Mutating a minibinder against a Rotaria CUB domain-containing protein

The target was a CUB domain-containing protein from Rotaria, possibly just one domain of it.

Target sequence: MCGDDPFILNGDNRPGISFYLTSNSKYKANLNCTVKFRTAQPSQRLIVTIERMNILDCPGDLLKIYDGKKIVNANLERQCGSSASFTFTSSTTQVTMIFTSNTERESSGFKIAIALHFPSMIL

Starting binder: EKFYDLTKKEAEKIIKKAKKVEKIKFKNGDILYITDNGYVIVFDGKVPFAEFGADSKEQVKEIANQMKKKLEKQ

The two are predicted to dock like this:
Amino acid sequence: MCGDDPFILNGDNRPGISFYLTSNSKYKANLNCTVKFRTAQPSQRLIVTIERMNILDCPGDLLKIYDGKKIVNANLERQCGSSASFTFTSSTTQVTMIFTSNTERESSGFKIAIALHFPSMIL
Amino acid sequence: EKFYDLTKKEAEKIIKKAKKVEKIKFKNGDILYITDNGYVIVFDGKVPFAEFGADSKEQVKEIANQMKKKLEKQ
């Protein structure tokens, strides 16, 4: 499921999509997983919530999140370890998530919710 | 409780609640579940690797097709 081909979110409804990466077995060393989400319509945006994150090999393993080309979670505390949940609305039509690892590690992962957000919605 | 155990329990609960479940096995060992209660779930062996839920059957079918294409490329 990793790759440059985006998941296209389409529809006039408010769909909920949860994306997560988790394993009870070791991640491979030097994993580089890119997952992209894109709106079908140029007027649409994404609301993204990091519901859970527990990336134990901090800072060797990192989750980076981009709104278009701009990093959203620049602070290390939001890229690995255990962090409080946070939410953002994209300013572009594409969100990219990149998970990298330098070692094999069990019981690391994250759960992220991604949904369509229309510009007329408040907060 | 460990992050893996919580995520696995959530995915298994979704599959058990569904009346119909489509299951597709891929050569790399990934397993795709498509549920009639609105979920698309990918397992890497015994561990859920991705989970998608949507509010409409059309969107579930669209995401499931996109996931099938990605898993076929592996």
């Amino acid at each position: 499921m990793c790759g440059d081909d985006p998941f296209i979110l389409n529809g006039d409804n408010r769909p909920g999509i949860s994306f997560y990466l988790t394993s009870n077995s070791k991640y491979k060393a030097n994993l580089n997983c890119t997952v992209k989400f894109r709106t079908a319509q140029p007027s649409q945006r994404l609301i993204v919530t990091i519901e859970r994150m527990n990336i134990l090999d901090c800072p060797g393993d990192l989750l980076k999140i981009y709104d278009g080309k701009k990093i959203v979670n620049a602070n290390l505390e939001r890229q690995c370890g255990s962090s409080a949940s946070f939410t953002f609305t994209s300013s572009t039509t594409q969100v990219t998530m990149i998970f990298t690892s330098n070692t094999e590690r069990e019981s690391s992962g994250f759960k992220i919710a991604i949904a369509l957000h229309f510009p007329s919605m408040i907060l | 409780e460990k992050f893996y155990d919580l995520t696995k329990k959530e995915a298994e609960k979704i599959i058990k609640k569904a009346k119909k479940v489509e299951k597709i096995k891929f050569k790399n060992g990934d397993i795709l579940y498509i549920t009639d209660n609105g979920y698309v779930i990918v397992f890497d062996g015994k561990v859920p690797f991705a989970e998608f839920g949507a509010d409409s059957k059309e969107q579930v079918k669209e995401i499931a097709n996109q996931m099938k294409k990605k898993l076929e490329k592996q």

All structures and binding outcomes here were computed, with no affinity measurements behind them.

Step 1. The starting binder, the first baseline, received I41E, F52Y and I63K. Its F52, on strand 4, lay against target F7, I17, F19 and F37 and shared a backbone hydrogen bond with S18. Binder I63, on helix 2, touched target I17, while I41, on strand 3, had no consistent partner. The modelled interaction became much weaker, leaving no reliable pose. A hydroxyl and a charge probably suited this hydrophobic patch poorly, though I41E might also have disturbed the fold.

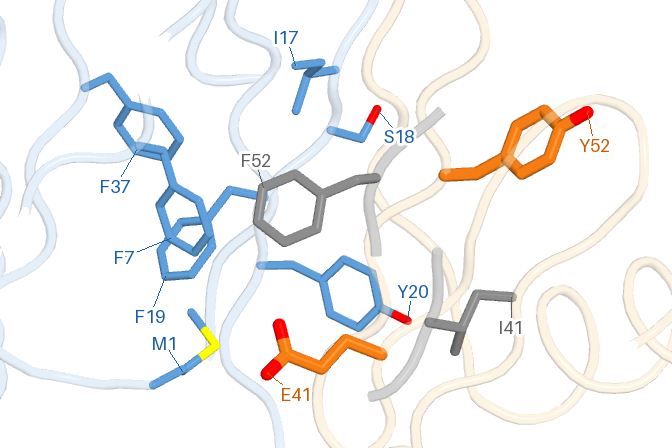
F52Y and I41E overlaid on the baseline pose near target F7, I17 and F19, with old side chains gray, new ones orange and target residues blue. The close-ups each come from a single predicted structure, whose polar contacts are dashed; the description keeps to bonds found in a majority of the models.

Step 2. V47S and A50G trimmed strand 4, where the valine had touched target T22 and N24 and the alanine target M1 and F19. Predicted strength hardly changed, so the baseline stayed. The serine only grazed target N24 and the glycine M1, suggesting that neither original side chain contributed much.

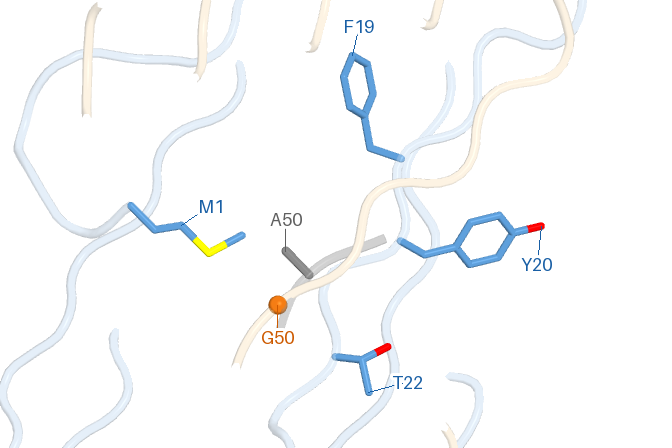
A50G beside target M1, F19, Y20 and T22.

Step 3. A50L, F52D and L71K changed the alanine beside target M1 and F19, the phenylalanine in the hydrophobic patch, and a helix 2 leucine that brushed target M1. This greatly weakened the modelled interaction. The binder could not be placed with confidence, plausibly because burying aspartate among nonpolar side chains is costly.

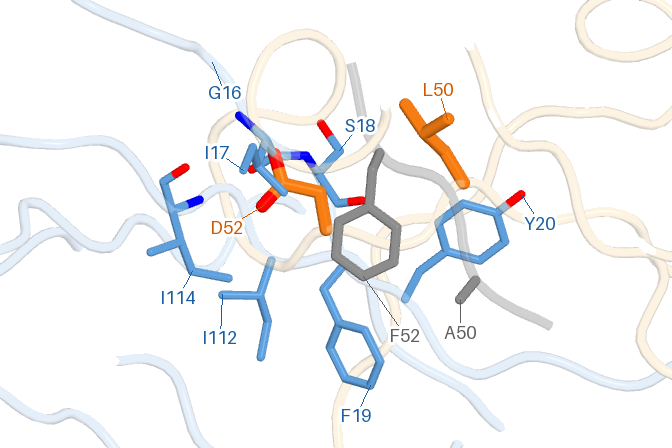
F52D and A50L overlaid on the baseline pose near target I17, F19 and Y20.

Step 4. Next came A11L, A50I and K70M. Binder A11, on helix 1, lacked a lasting contact, and A50 met target M1 and F19. On helix 2, K70 rested on target M1 and F7 and hydrogen-bonded to the D5 backbone. The modelled interaction got weaker, with an uncertain pose. Methionine's side chain cannot donate that bond, and isoleucine may have crowded the strand.

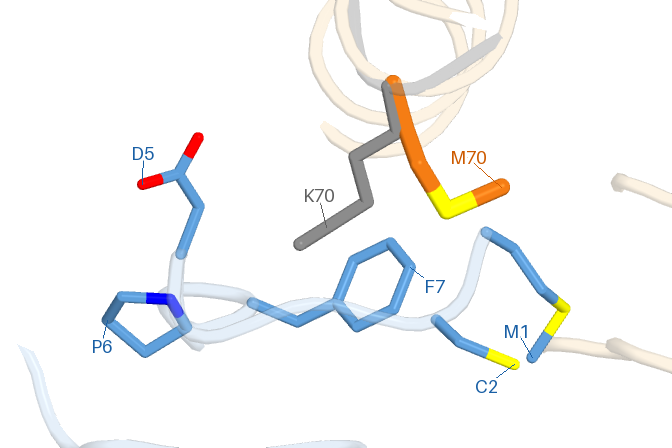
K70M overlaid on the baseline pose near target M1, D5 and F7.

Step 5. E51H replaced a strand 4 glutamate lying against target Y20, and Q59T a helix 2 glutamine against target P15. A weaker modelled interaction followed. No dependable pose emerged, so contacts could not explain the loss or assign it to either mutation.

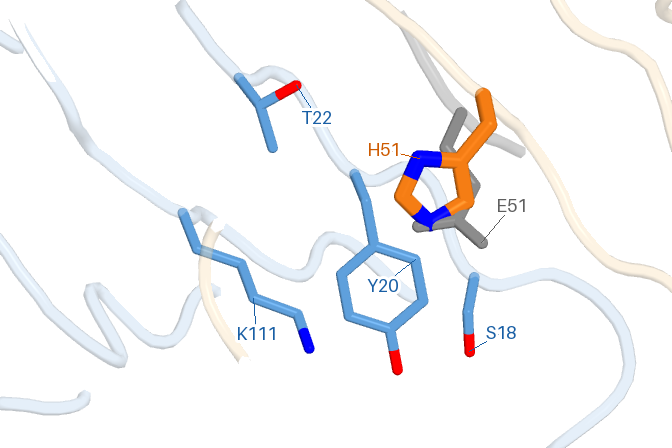
E51H beside target S18, Y20, T22 and K111.

Step 6. K2A and E62G accompanied F52D at the hydrophobic patch. Binder K2, in the opening loop, had no regular partner, and E62, on helix 2, only skimmed target I8 and N10. The modelled interaction was far weaker and the placement unresolved. Since the other positions contributed so little contact, exchanging the aromatic ring for a charge was the likeliest cause.

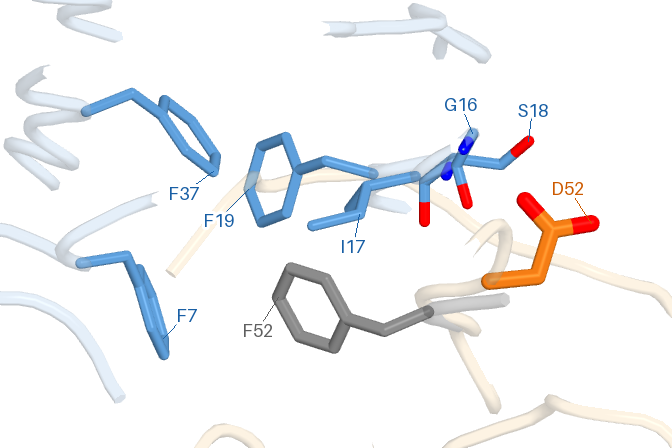
F52D overlaid on the baseline pose near target F7, I17, F19 and F37.

Step 7. Y4R, E51N and Q74V altered a loop tyrosine without stable contacts, the glutamate on target Y20, and the terminal glutamine that brushed target M1 and C2. Together they made the modelled interaction much weaker. Without a trustworthy pose the reason stayed unclear, although position 51 had also changed in step 5.

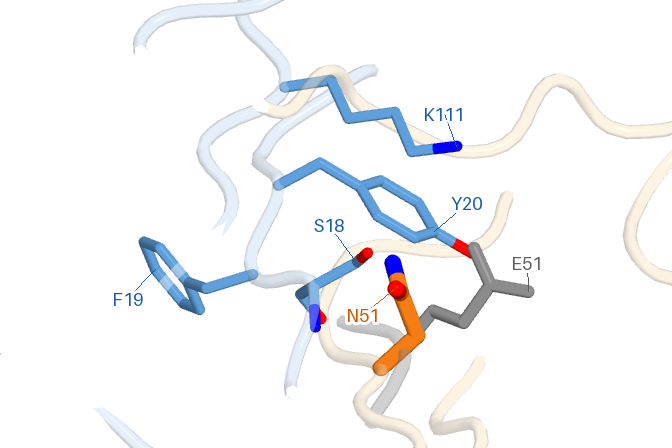
E51N overlaid on the baseline pose near target S18, Y20 and K111.

Step 8. V47S, E51W and K70Y were combined. On the target, the valine had touched T22 and N24, the glutamate Y20, and the lysine M1, F7 and the D5 backbone. The modelled interaction weakened sharply, and no convincing pose remained. V47S had been tolerated in step 2, which pointed toward the bulky aromatics.

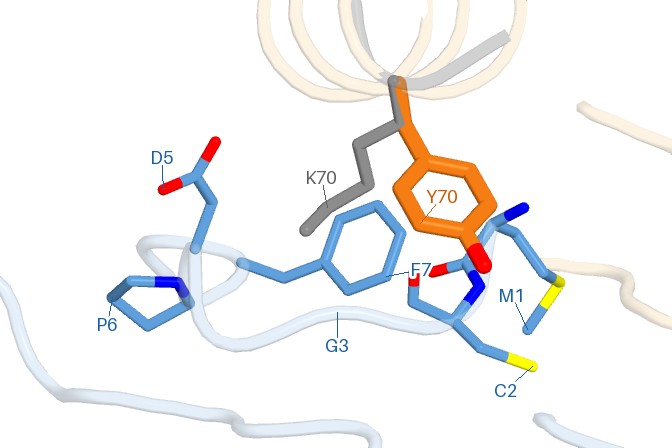
K70Y overlaid on the baseline pose near target M1, D5 and F7.

Step 9. A54S changed a strand 4 residue whose backbone bonded to target G16, and Q59W the glutamine on target P15. The modelled interaction held about level, and neither mutation was kept. The serine met target P15, the tryptophan spread over L9, N10, P15 and I17, and binder P48 gained a backbone hydrogen bond to target T22. The wider contact brought no evident benefit, perhaps because the G16 bond was lost.

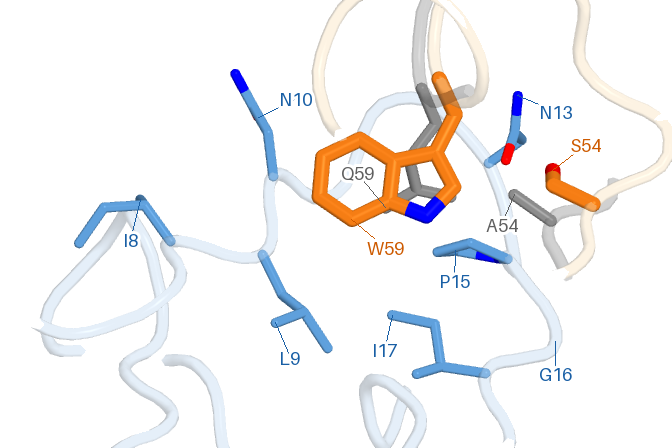
Q59W and A54S beside target L9, N10, P15 and I17.

Step 10. F3T, E51F and Q74F went in together. Binder F3, in the opening loop, had nestled among target R52, N54, G109, F110 and K111. Binder E51 touched target Y20, and Q74 grazed target M1 and C2. The modelled interaction came out weaker, with no well-defined pose. Threonine may have covered the ring's site poorly, but its effect was not isolated.

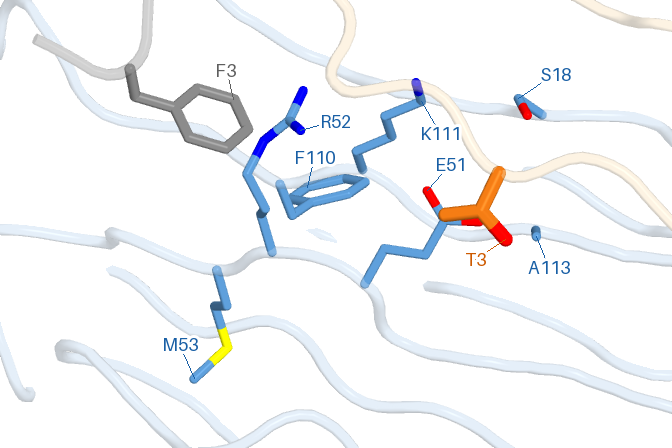
F3T overlaid on the baseline pose near target R52, F110 and K111.

Step 11. Y4D, E62D and K70R replaced the unengaged loop tyrosine, the glutamate skimming target I8 and N10, and the lysine at target M1, F7 and D5. The modelled interaction got stronger, and this became the baseline. Binder R70 kept the lysine's contacts and added a hydrogen bond to the target P6 backbone. Binder D4 reached target N24, while D62 barely met target I8. Arginine's branched hydrogen-bonding group plausibly suited the neighbouring carbonyls, though D4 may have helped too.

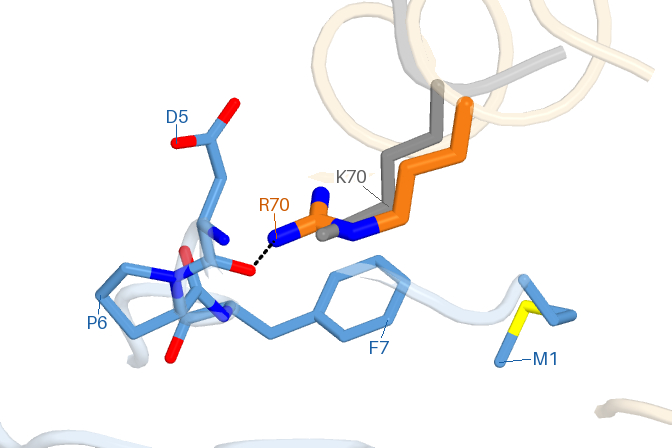
K70R beside target M1, D5, P6 and F7.

Step 12. A50P, E51F and M67L were tried on this baseline, where the alanine grazed target F19 and Y20, the glutamate touched Y20, and the helix 2 methionine lay on M1 and F7. The modelled interaction weakened. Leucine retained the methionine's partners, proline met target M1 and L21, and the new phenylalanine only brushed Y20, L21 and T22. Binder F52 traded target I17 for M1, which binder F49 lost. Proline, lacking a backbone NH, may have distorted the strand's fit.

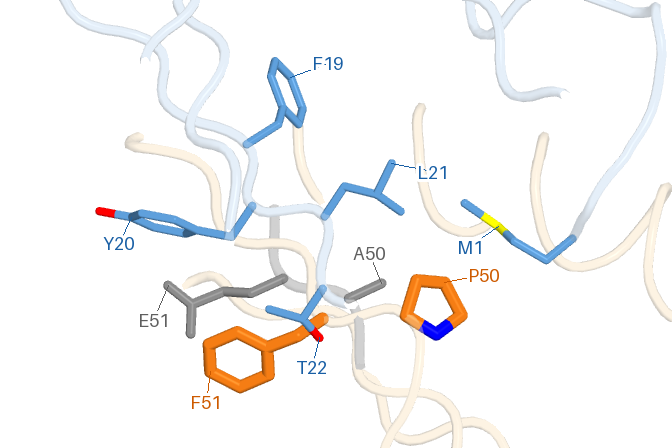
A50P and E51F beside target M1, Y20, L21 and T22.

Step 13. F3Q, A54S and Q59Y changed the ring on target R52 and G109 to K111, the alanine grazing G16, and the glutamine now bonded to the target N10 backbone. Predicted strength was essentially unchanged, as was the baseline. The pose shifted, with binder Q3 finding no stable partner and V47 leaving target S25. However, S54 hydrogen-bonded to target D12, Y59 met target L9, N10 and D12, and binder D55 formed a salt bridge with target R14. These gains possibly offset the losses.

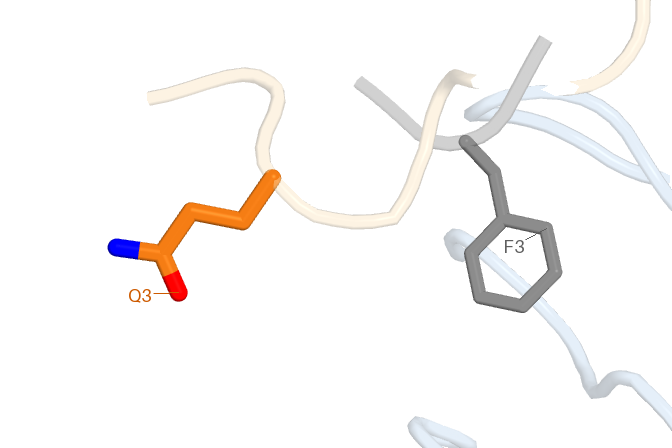
F3Q, with the old binder overlaid on the new pose and no target residue near enough to draw.

Step 14. F3E replaced that same ring, and Q66E a helix 2 glutamine that lay against target F7 and I8 and bonded to the I8 backbone. The result was a much weaker modelled interaction without a credible pose. Glutamate can neither mimic the ring's packing nor donate a hydrogen bond as glutamine does, so either mutation could have been responsible.

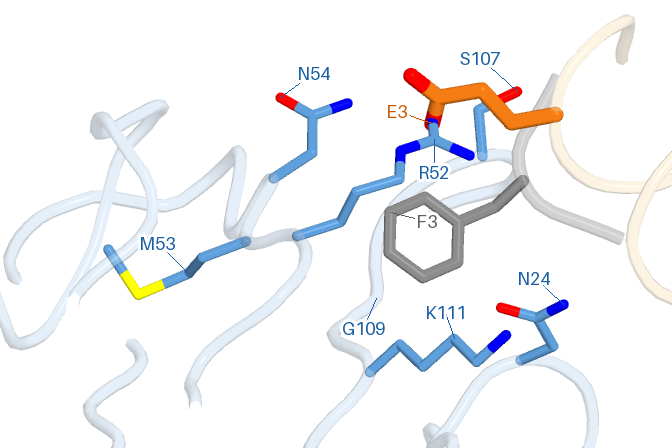
F3E overlaid on the baseline pose near target R52, G109 and K111.

Step 15. F3L came with D44N and A50P. The ring had sat by target R52 and G109 to K111, the strand 3 aspartate had hydrogen-bonded to target S25 and touched K26, and the alanine had grazed target F19 and Y20. The modelled interaction lost a great deal of strength, and the pose was indeterminate. Proline was again a suspect, as was losing a negative charge beside target K26.

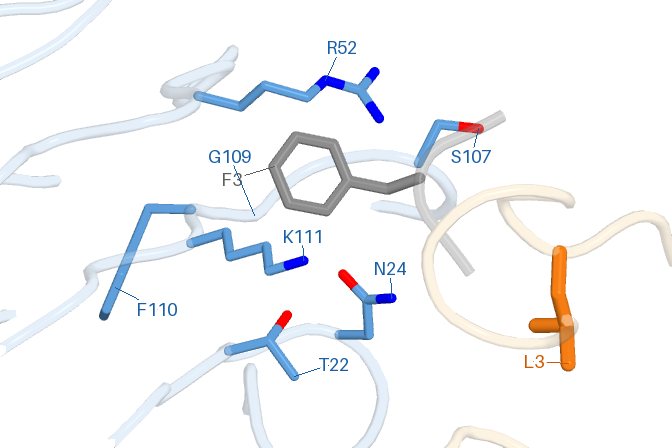
F3L overlaid on the baseline pose near target R52, F110 and K111.

Step 16. F49Y, E51A and G53H all fell on strand 4. On the target, the phenylalanine had touched M1 and K26, the glutamate Y20, and the glycine, faintly, G16 to S18. The modelled interaction became much stronger, and all three entered the baseline. Binder Y49, A51 and H53 made backbone-to-backbone hydrogen bonds with target T22, Y20 and S18, respectively. Binder D5 gained a salt bridge to target R52, which F3 left, and binder L6 settled on target Y20 and T22. Binder V47 and Q59 lost their links to target S25 and N10. Better strand pairing probably drove the gain. The small alanine may have allowed a closer approach, but no mutation was tested alone.

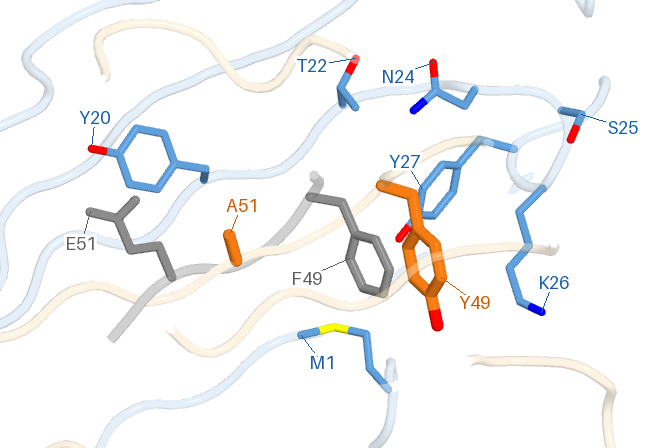
F49Y and E51A beside target M1, Y20, T22 and N24.

Step 17. A54S and Q59L changed the alanine now grazing target I17 and the glutamine now bonded to the target P15 backbone. The pair strengthened the modelled interaction and was kept. Serine hydrogen-bonded to the target G16 backbone and touched I17, while leucine covered both. Binder F3 gained target T22 and S108, and binder D4 formed a salt bridge with target R52. Leucine plausibly suited the nonpolar I17, though the serine, present in two earlier neutral steps, may also have contributed here.

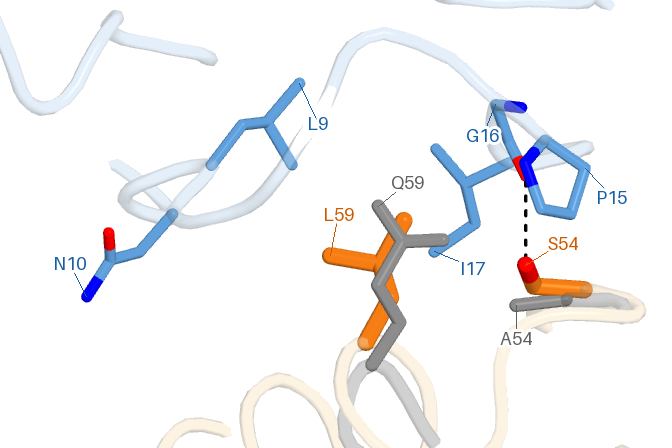
Q59L and A54S beside target P15, G16 and I17.

The best design came from step 17 and carried Y4D, F49Y, E51A, G53H, A54S, Q59L, E62D and K70R. Its interface was confidently predicted, and its modelled interaction was much stronger than the starting binder's.

Final binder: EKFDDLTKKEAEKIIKKAKKVEKIKFKNGDILYITDNGYVIVFDGKVPYAAFHSDSKELVKDIANQMKKRLEKQ

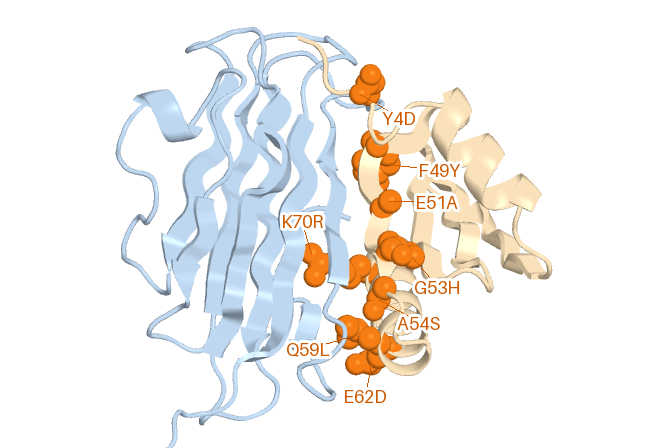
The final complex, with the target pale blue, the binder pale orange and side chains that differ from the start as orange spheres.

For this target, the predictions favored a binder strand paired through positions 49, 51 and 53 with the backbone of target T22, Y20 and S18, with small side chains at binder 50 and 51. Beside it, they favored hydrophobic cover: phenylalanine at 52 on target F7, I17, F19 and F37, supported by binder L59, I63 and M67. Around the rim, the preferred design used hydrogen-bond donors, with S54 reaching the backbone of target G16, Q66 that of I8, and R70 those of M1 and D5. Its opening loop placed an aromatic F3 by target G109 to K111 and acidic residues at 4 and 5 beside target R52.

The predictions disfavored variants with aspartate or tyrosine at binder 52, proline or bulky aliphatics at 50, aromatics or asparagine at 51, glutamate at 66, and methionine or tyrosine at 70. Every step combined mutations, so these preferences for individual positions remain inferences.